# A nanobody against the archaeal protein J4415_03865

Let me begin with a glycine. It sat in a helix of our target, the archaeal UPF0215 protein J4415_03865, with a leucine, a valine and a methionine close by. Having no side chain, it left an opening in an otherwise greasy surface.

Here is the target: MQNVLLKPNFRVLAIDDGSFRPGQKQKIPLVGVIYRIDGRIEGILSQKISVDALDSTEKIIEMLSDGKFLQQVSFILLQGINFAGFNIADVKRLNSVLKKPIIIVFRKFPDMDEIRNALRKFPDREKRLALIRNAGKIRKINSIHFQFIGTDEPTAREVIKKTLMHSFLPEPIRIAHLVASGMTLGQSTRP

And here is the starting binder, a 122-residue nanobody: QVQLAESGGGLVQAGGSLRLSCAASGRNVDFDFEGWFRQAPGKERDFVAGILPGSRFTYYADSVKGRFTITRDNYKNTLYLQMDSLKPEDTAVYYCKGVRLDAPSRSKFEVWGQGTLVTVSS

Backbone model:
């Protein structure tokens, strides 16, 4: 099979956020992990975002602003696009500005009725719904659902396969969640 | 029950060094993330350094990078923070934290220590 676009030790950037309470005013960590597909963690980047704001897109762009890691990264991996509640990333803008393919993974197929209901409180709910819909068609590989921007389906499937290790999510996403959860303050007791 | 106990704090002159320890005791002391935090007088608790025990990868706040080193002794279940080139702004109560994720989206177990005071004099 042809893998001209996938070098043996390509790097991905995986991004996830920390825990929060509904309505929380304090910013939460947004963490990026630079991961070489042979299992090496090469860097951890962080920003802070606000619960239910729309600053995640720009904070992800800022995370890569010094250019050092951006040139090394072949793909950006996200666990969904809903950070910090409904701080919804604009994945088309991320792809356009960063010039990197975006692969979005999640375990559960989204319940759009629940999402629409939760968005009723936002004056800009139609913009947030549009950002969700612009992430494209949902595909499935085993128990993982995924979307992709700026690449094709065979490539996205191969990147997901090469990053799966110990769980039903790519290892760099698990690491990003772990770091973000570890950095989060005051979120100790909810099961 | 897991408990964390910090030790090694104290008074030190600027430019000096201290080593903090965080001993984990009890059952199931296997954490997925371990880290140090600090709280200066009148400020919020801030992240200082973290380690992922499985990969041994370490991560630092910008304010301490190059001066502080986090390490772990897996045999003793003890987390360390070596603090070199200390500055008066490093004065704070230092806390260790451990996190275990059984199901990342559904459950999180975390434990904090009680804290140890570090005072850096001018």
């Amino acid at each position: 099979m042809q893998n001209v676009l996938l070098k043996p030790n390509f790097r991905v950037l995986a991004i996830d956020d920390g825990s929060f309470r509904p309505g929380q005013k304090q910013k939460i960590p947004l963490v990026g992990v630079i991961y070489r597909i042979d299992g090496r963690i090469e860097g951890i980047l962080s920003q802070k975002i606000s619960v239910d704001a729309l600053d995640s897109t720009e904070k992800i762009i800022e995370m890569l602003s010094d250019g050092k890691f951006l040139q090394q990264v072949s793909f950006i991996l996200l666990q969904g696009i809903n950070f910090a509640g409904f701080n919804i990333a604009d994945v088309k803008r991320l792809n356009s500005v960063l010039k990197k393919p975006i692969i979005i993974v999640f375990r559960k197929f989204p319940d759009m009725d629940e999402i629409r209901n939760a968005l009723r409180k936002f004056p800009d709910r139609e913009k947030r719904l549009a950002l969700i819909r612009n992430a494209g068609k949902i595909r499935k590989i085993n128990s993982i659902h995924f979307q992709f921007i700026g690449t094709d389906e065979p490539t996205a499937r191969e990147v997901i396969k090469k990053t799966l290790m110990h769980s039903f999510l790519p290892e760099p996403i698990r690491i990003a969640h772990l770091v973000a959860s570890g950095m989060t303050l005051g979120q100790s007791t909810r099961p | 029950q897991v408990q964390l106990a910090e030790s090694g704090g104290g008074l030190v002159q600027a430019g000096g060094s201290l080593r903090l320890s965080c001993a984990a005791s009890g059952r199931n002391v296997d954490f997925d993330f371990e880290g140090w935090f600090r709280q200066a007088p009148g400020k919020e608790r801030d992240f200082v350094a973290g380690i992922l025990p499985g990969s041994r990868f370490t991560y630092y706040a910008d304010s301490v990078k190059g001066r502080f080193t986090i390490t772990r002794d897996n045999y003793k279940n003890t987390l360390y923070l070596q603090m070199d080139s200390l500055k008066p702004e490093d004065t704070a109560v230092y806390y260790c934290k451990g996190v275990r994720l059984d199901a990342p989206s559904r459950s999180k177990f975390e434990v904090w220590g009680q804290g140890t005071l570090v005072t850096v004099s001018s």

I number each chain sequentially, without antibody conventions. Every structure and effect I describe came from computation, and none was measured.

That glycine was the target's Gly182, and the binder's Phe33 lay against it. The binder's Asp32, Leu52 and Leu101 gathered around target Leu178, while its Phe57 and Tyr59 reached a neighbouring strand. At each step, one mutation was compared with the parent sequence, meaning the best design up to then.

## F33I

My guess, from the prediction, was that F33I weakened binding greatly. The binder's Phe33, in CDR1, had rested on target Gly182, and with isoleucine no reliable binding arrangement emerged. A flat ring can lie close to exposed backbone, which a branched side chain probably could not match.

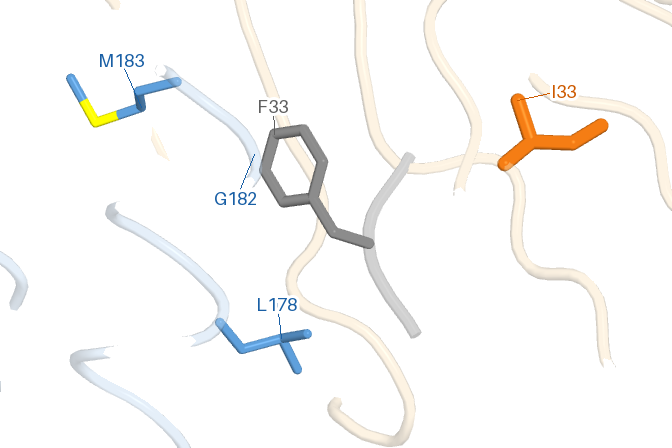
F33I on the parent's pose, with the old side chain gray, the new one orange, and target Leu178, Gly182 and Met183 blue. Each close-up shows one of several predicted models, with close polar atoms joined by dashes; a bond that most other predictions lack is treated as absent in the text.

## D102N

With D102N, predicted affinity stayed about where it was. Neither aspartate nor asparagine at this CDR3 position kept hold of the target, so the charge seemed dispensable. The binder's Pro104 picked up target Phe168, without evident benefit.

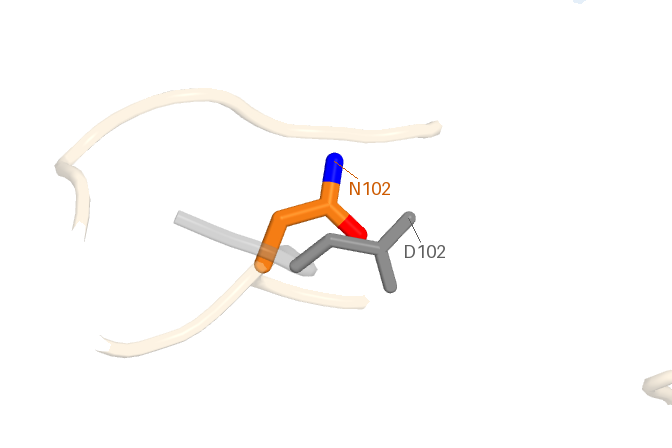
D102N, with no target residue near enough to draw.

## Y59G

It seemed that Y59G left predicted affinity far lower. In CDR2, Tyr59 had bridged the target's strand residue Ile44 and helix residue Met183. Glycine removed that whole bridge, and the binder's placement became uncertain.

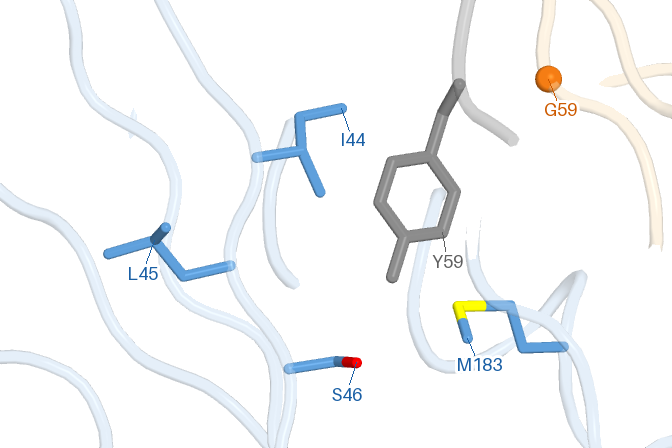
Y59G beside target Ile44, Leu45, Ser46 and Met183.

## R106I

Once R106I was made, the binder was expected to grip far more loosely than the parent sequence. Arg106, in CDR3, had no lasting target contact, yet the variant found no convincing pose. The contacts did not explain this loss.

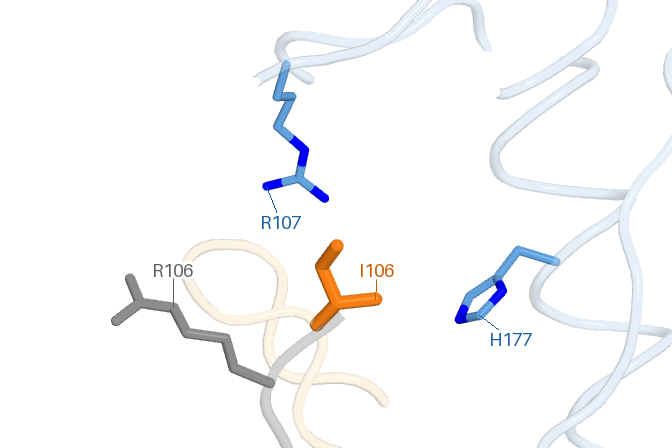
R106I on the parent's pose, near target Arg107 and His177.

## R106K

The R106K substitution was roughly neutral for predicted affinity. Lysine kept the positive charge and a flexible chain, and it settled against target His177. That new contact was not enough to displace the parent sequence.

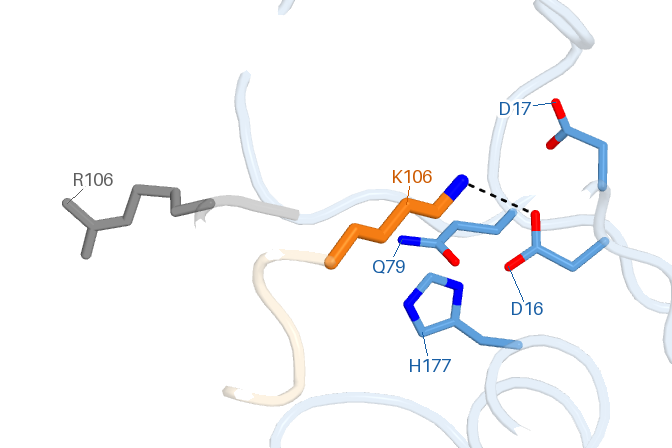
R106K, with the parent laid onto the new pose, near target Asp16, Asp17, Gln79 and His177.

## D32L

My reading of the prediction was that D32L weakened binding. Asp32, in CDR1, had leaned on target Leu178, so you might think leucine a natural partner. Yet no dependable pose appeared. Perhaps the small, polar aspartate helped shape its own loop.

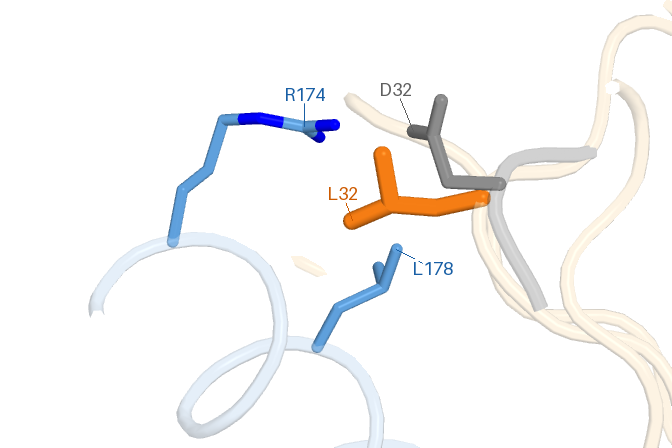
D32L on the parent's pose, near target Arg174 and Leu178.

## Y59K

With Y59K, computed affinity fell, and the binder could not be placed with confidence. Lysine offered some hydrocarbon, but presumably too little surface to replace a ring across target Ile44 and Met183.

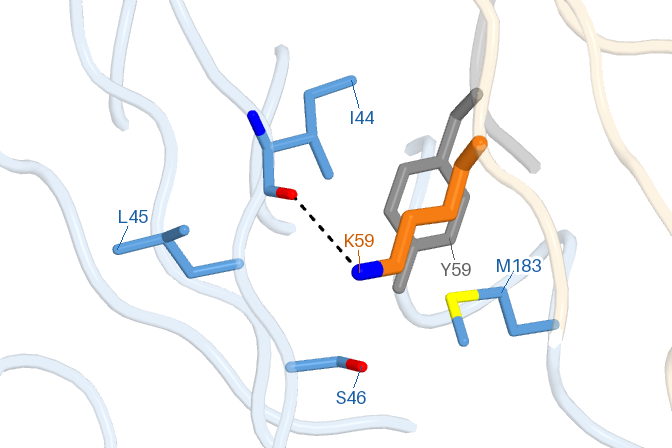
Y59K beside target Ile44, Leu45, Ser46 and Met183.

## Y59N

Y59N appeared to leave predicted affinity much lower, again without a trustworthy pose. Asparagine is short and polar, and was probably a poor cover for the two hydrophobic target residues that tyrosine had spanned.

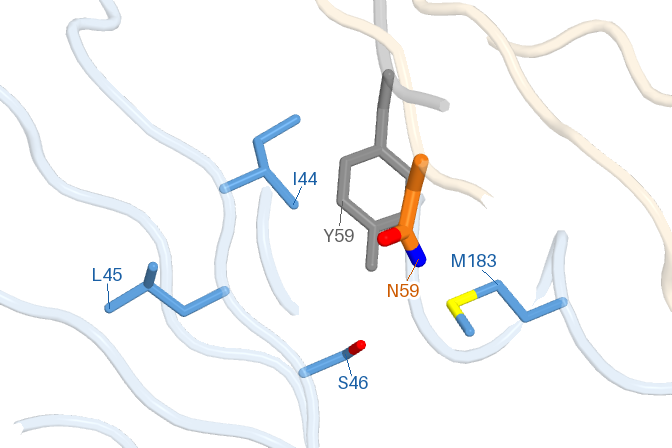
Y59N near target Ile44 and Met183.

## E110T

After E110T, the modelled grip was about as tight as the parent's. Glu110, in CDR3, had only grazed target Gln187 and Ser188, and threonine grazed Ser188 alone. Little seemed to depend on this edge of the interface.

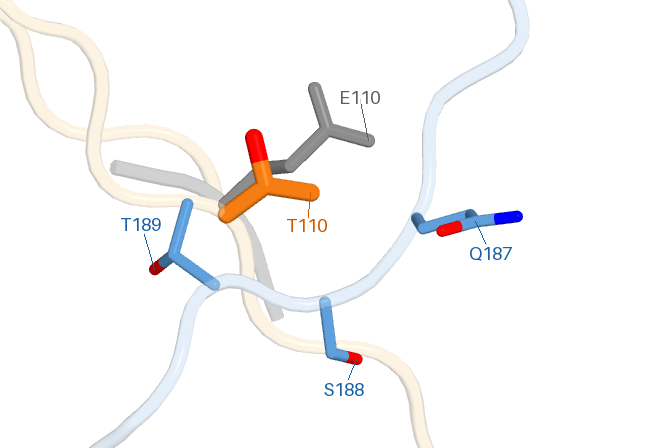
E110T beside target Gln187, Ser188 and Thr189.

## Y59R

The Y59R substitution sharply reduced predicted affinity and left the pose unresolved. Arginine has length and a flat tip, but it carries a charge. With all four replacements faring worse, I inferred that target Ile44 and Met183 preferred a broad, uncharged ring.

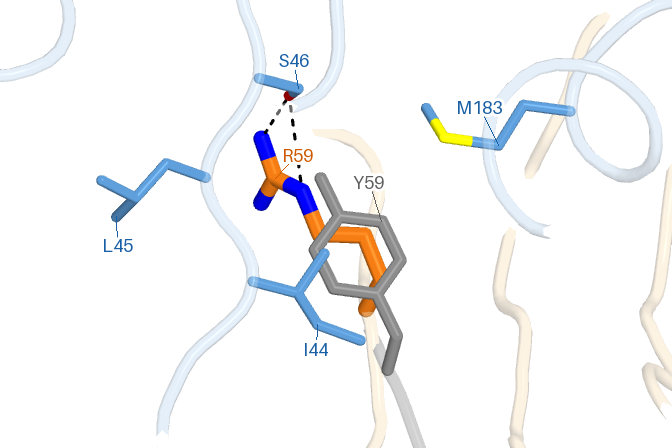
Y59R near target Ile44 and Met183.

## F33W

My guess, going by the model, was that F33W strengthened binding greatly. Where phenylalanine had covered target Gly182, tryptophan also reached Leu178 and Val179, and the binder shifted its pose. Taken with the isoleucine result, this suggested that the opening over the glycine suited a wide, flat side chain. This variant became the parent sequence.

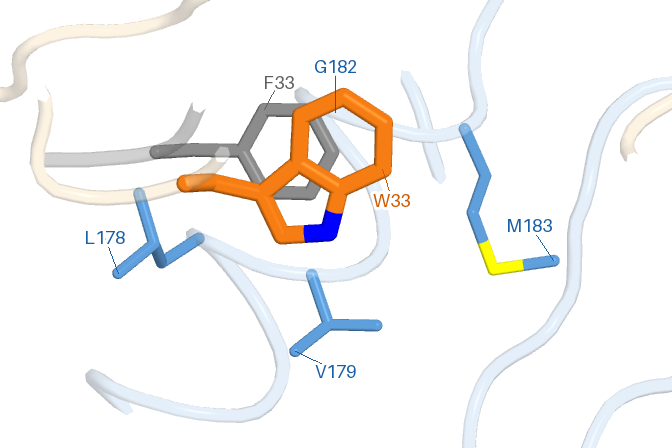
F33W against target Leu178, Val179, Gly182 and Met183.

## R106L

With R106L, predicted affinity rose. In the shifted pose, the binder's Arg106 had sat near the like-charged target Arg107. Leucine instead nestled against target Leu169 and His177, with a backbone hydrogen bond to His177, while the binder's Pro104 gained a backbone hydrogen bond to Arg107.

Relieved repulsion and better packing may both have helped. But remember that isoleucine was also uncharged and had fared badly. It was tried before F33W, so side-chain shape or the changed pose could explain the difference. R106L joined F33W in the parent sequence.

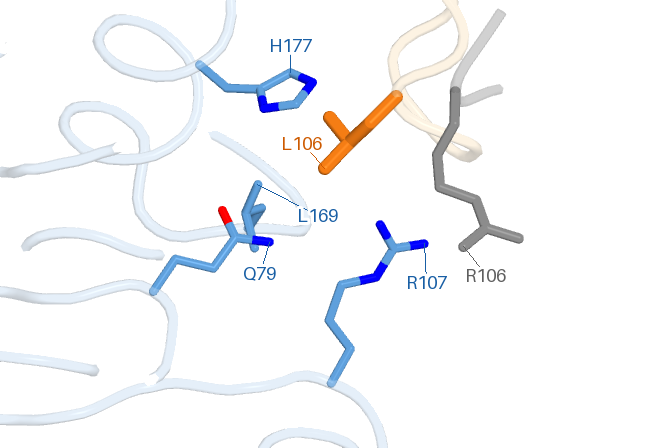
R106L among target Gln79, Arg107, Leu169 and His177.

## S105P

It seemed that S105P left computed affinity lower. Ser105, in CDR3, had only brushed target Arg107, and proline made no steady contact. Its neighbours suffered too: the binder's Pro104 lost its hydrogen bond, and Leu106 lost its packing on target Leu169 and His177. A second consecutive proline may have bent the loop out of position.

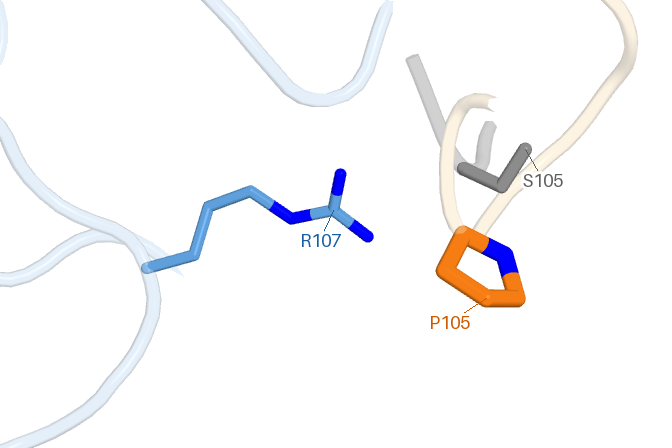
S105P near target Arg107.

## P104R

Once P104R was made, the binder was predicted to hold on far more loosely. Arginine lay against target Phe168 in place of proline's backbone hydrogen bond to Arg107. Beyond CDR3, the binder's Trp33 and Leu52 both lost target Leu178. I suspected that proline's rigidity had helped seat the whole binder.

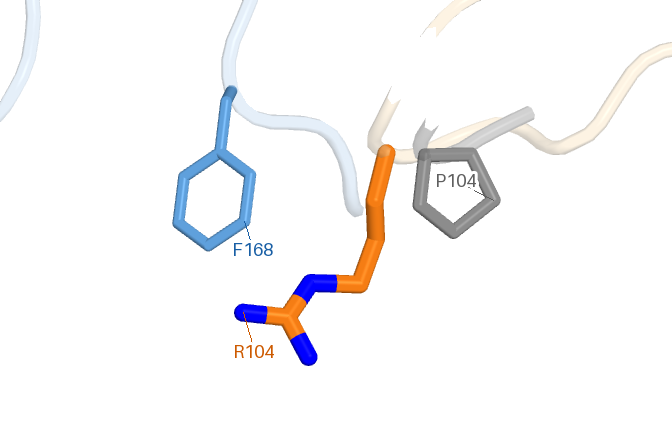
P104R beside target Phe168.

## N28D

The N28D substitution had essentially no effect on predicted affinity. This CDR1 position made no persistent contact before or after, so the added charge apparently had little to act on.

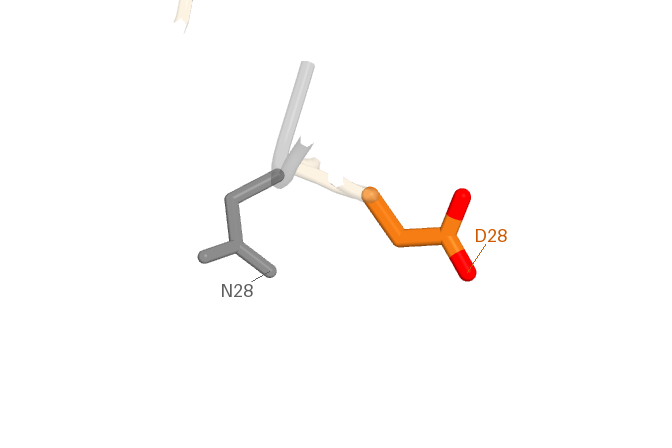
N28D, with no target residue near enough to draw.

## A103G

I took the prediction to mean that A103G left binding about unchanged. Ala103, in CDR3, had just skimmed target Phe168, and glycine gave up that touch. The methyl group evidently contributed little.

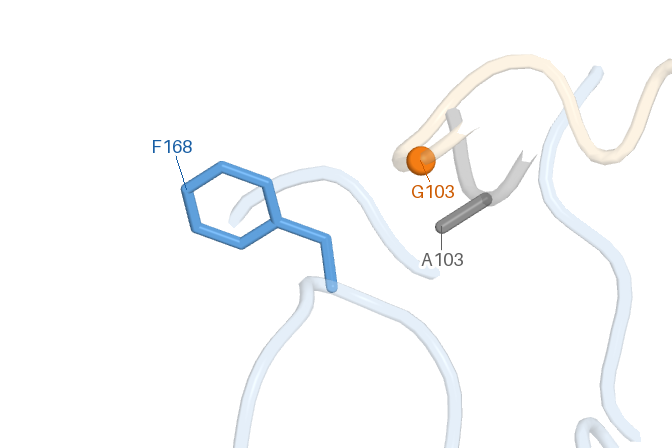
A103G near target Phe168.

## D32Y

With D32Y, modelled affinity fell steeply. Aspartate's contact with target Leu178 gave way to a complex with no reliable arrangement. As with leucine, a larger and greasier side chain may have crowded the site or disturbed CDR1.

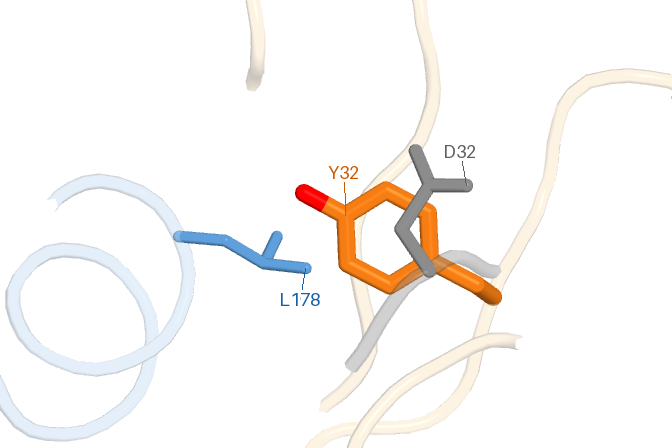
D32Y on the parent's pose, beside target Leu178.

## What the target asked of a binder

The best design carried F33W+R106L. It was predicted to bind far better than the starting nanobody, with a confidently modelled interface.

Here is its sequence: QVQLAESGGGLVQAGGSLRLSCAASGRNVDFDWEGWFRQAPGKERDFVAGILPGSRFTYYADSVKGRFTITRDNYKNTLYLQMDSLKPEDTAVYYCKGVRLDAPSLSKFEVWGQGTLVTVSS

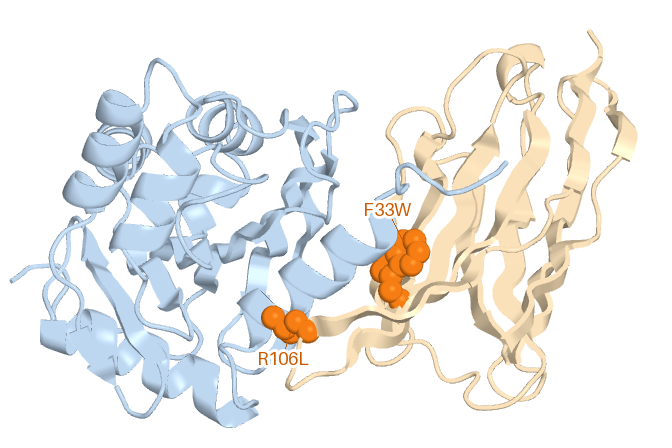
The final complex, with the target pale blue, the binder pale orange and the changed side chains as orange spheres.

So what should you take home? The predictions favored large aromatic rings at two binder positions: tryptophan at 33, over target Leu178, Val179 and Gly182, and tyrosine at 59, across Ile44, Val179 and Met183. Alongside Trp33, they favored leucine at 106 against target Leu169 and His177, with Pro104 and Ser105 kept before it.

Other binder contacts were never varied, so their preferences remained untested. Phe37, Arg45 and Phe47 covered target Met183 and Leu185, Leu52 and Leu101 met Leu178, and Phe57 followed the strand from Ile41 to Ile44. Lys97 hydrogen-bonded to the backbone of target Ser181, Gly182 and Thr184.

Binder positions 28, 102, 103 and 110 tolerated the mutations tried. The predictions argued against isoleucine at 33, small or charged residues at 59, and bulky hydrophobes in place of Asp32. They also disfavored arginine at 104, proline at 105 and, at least in the starting design, isoleucine at 106.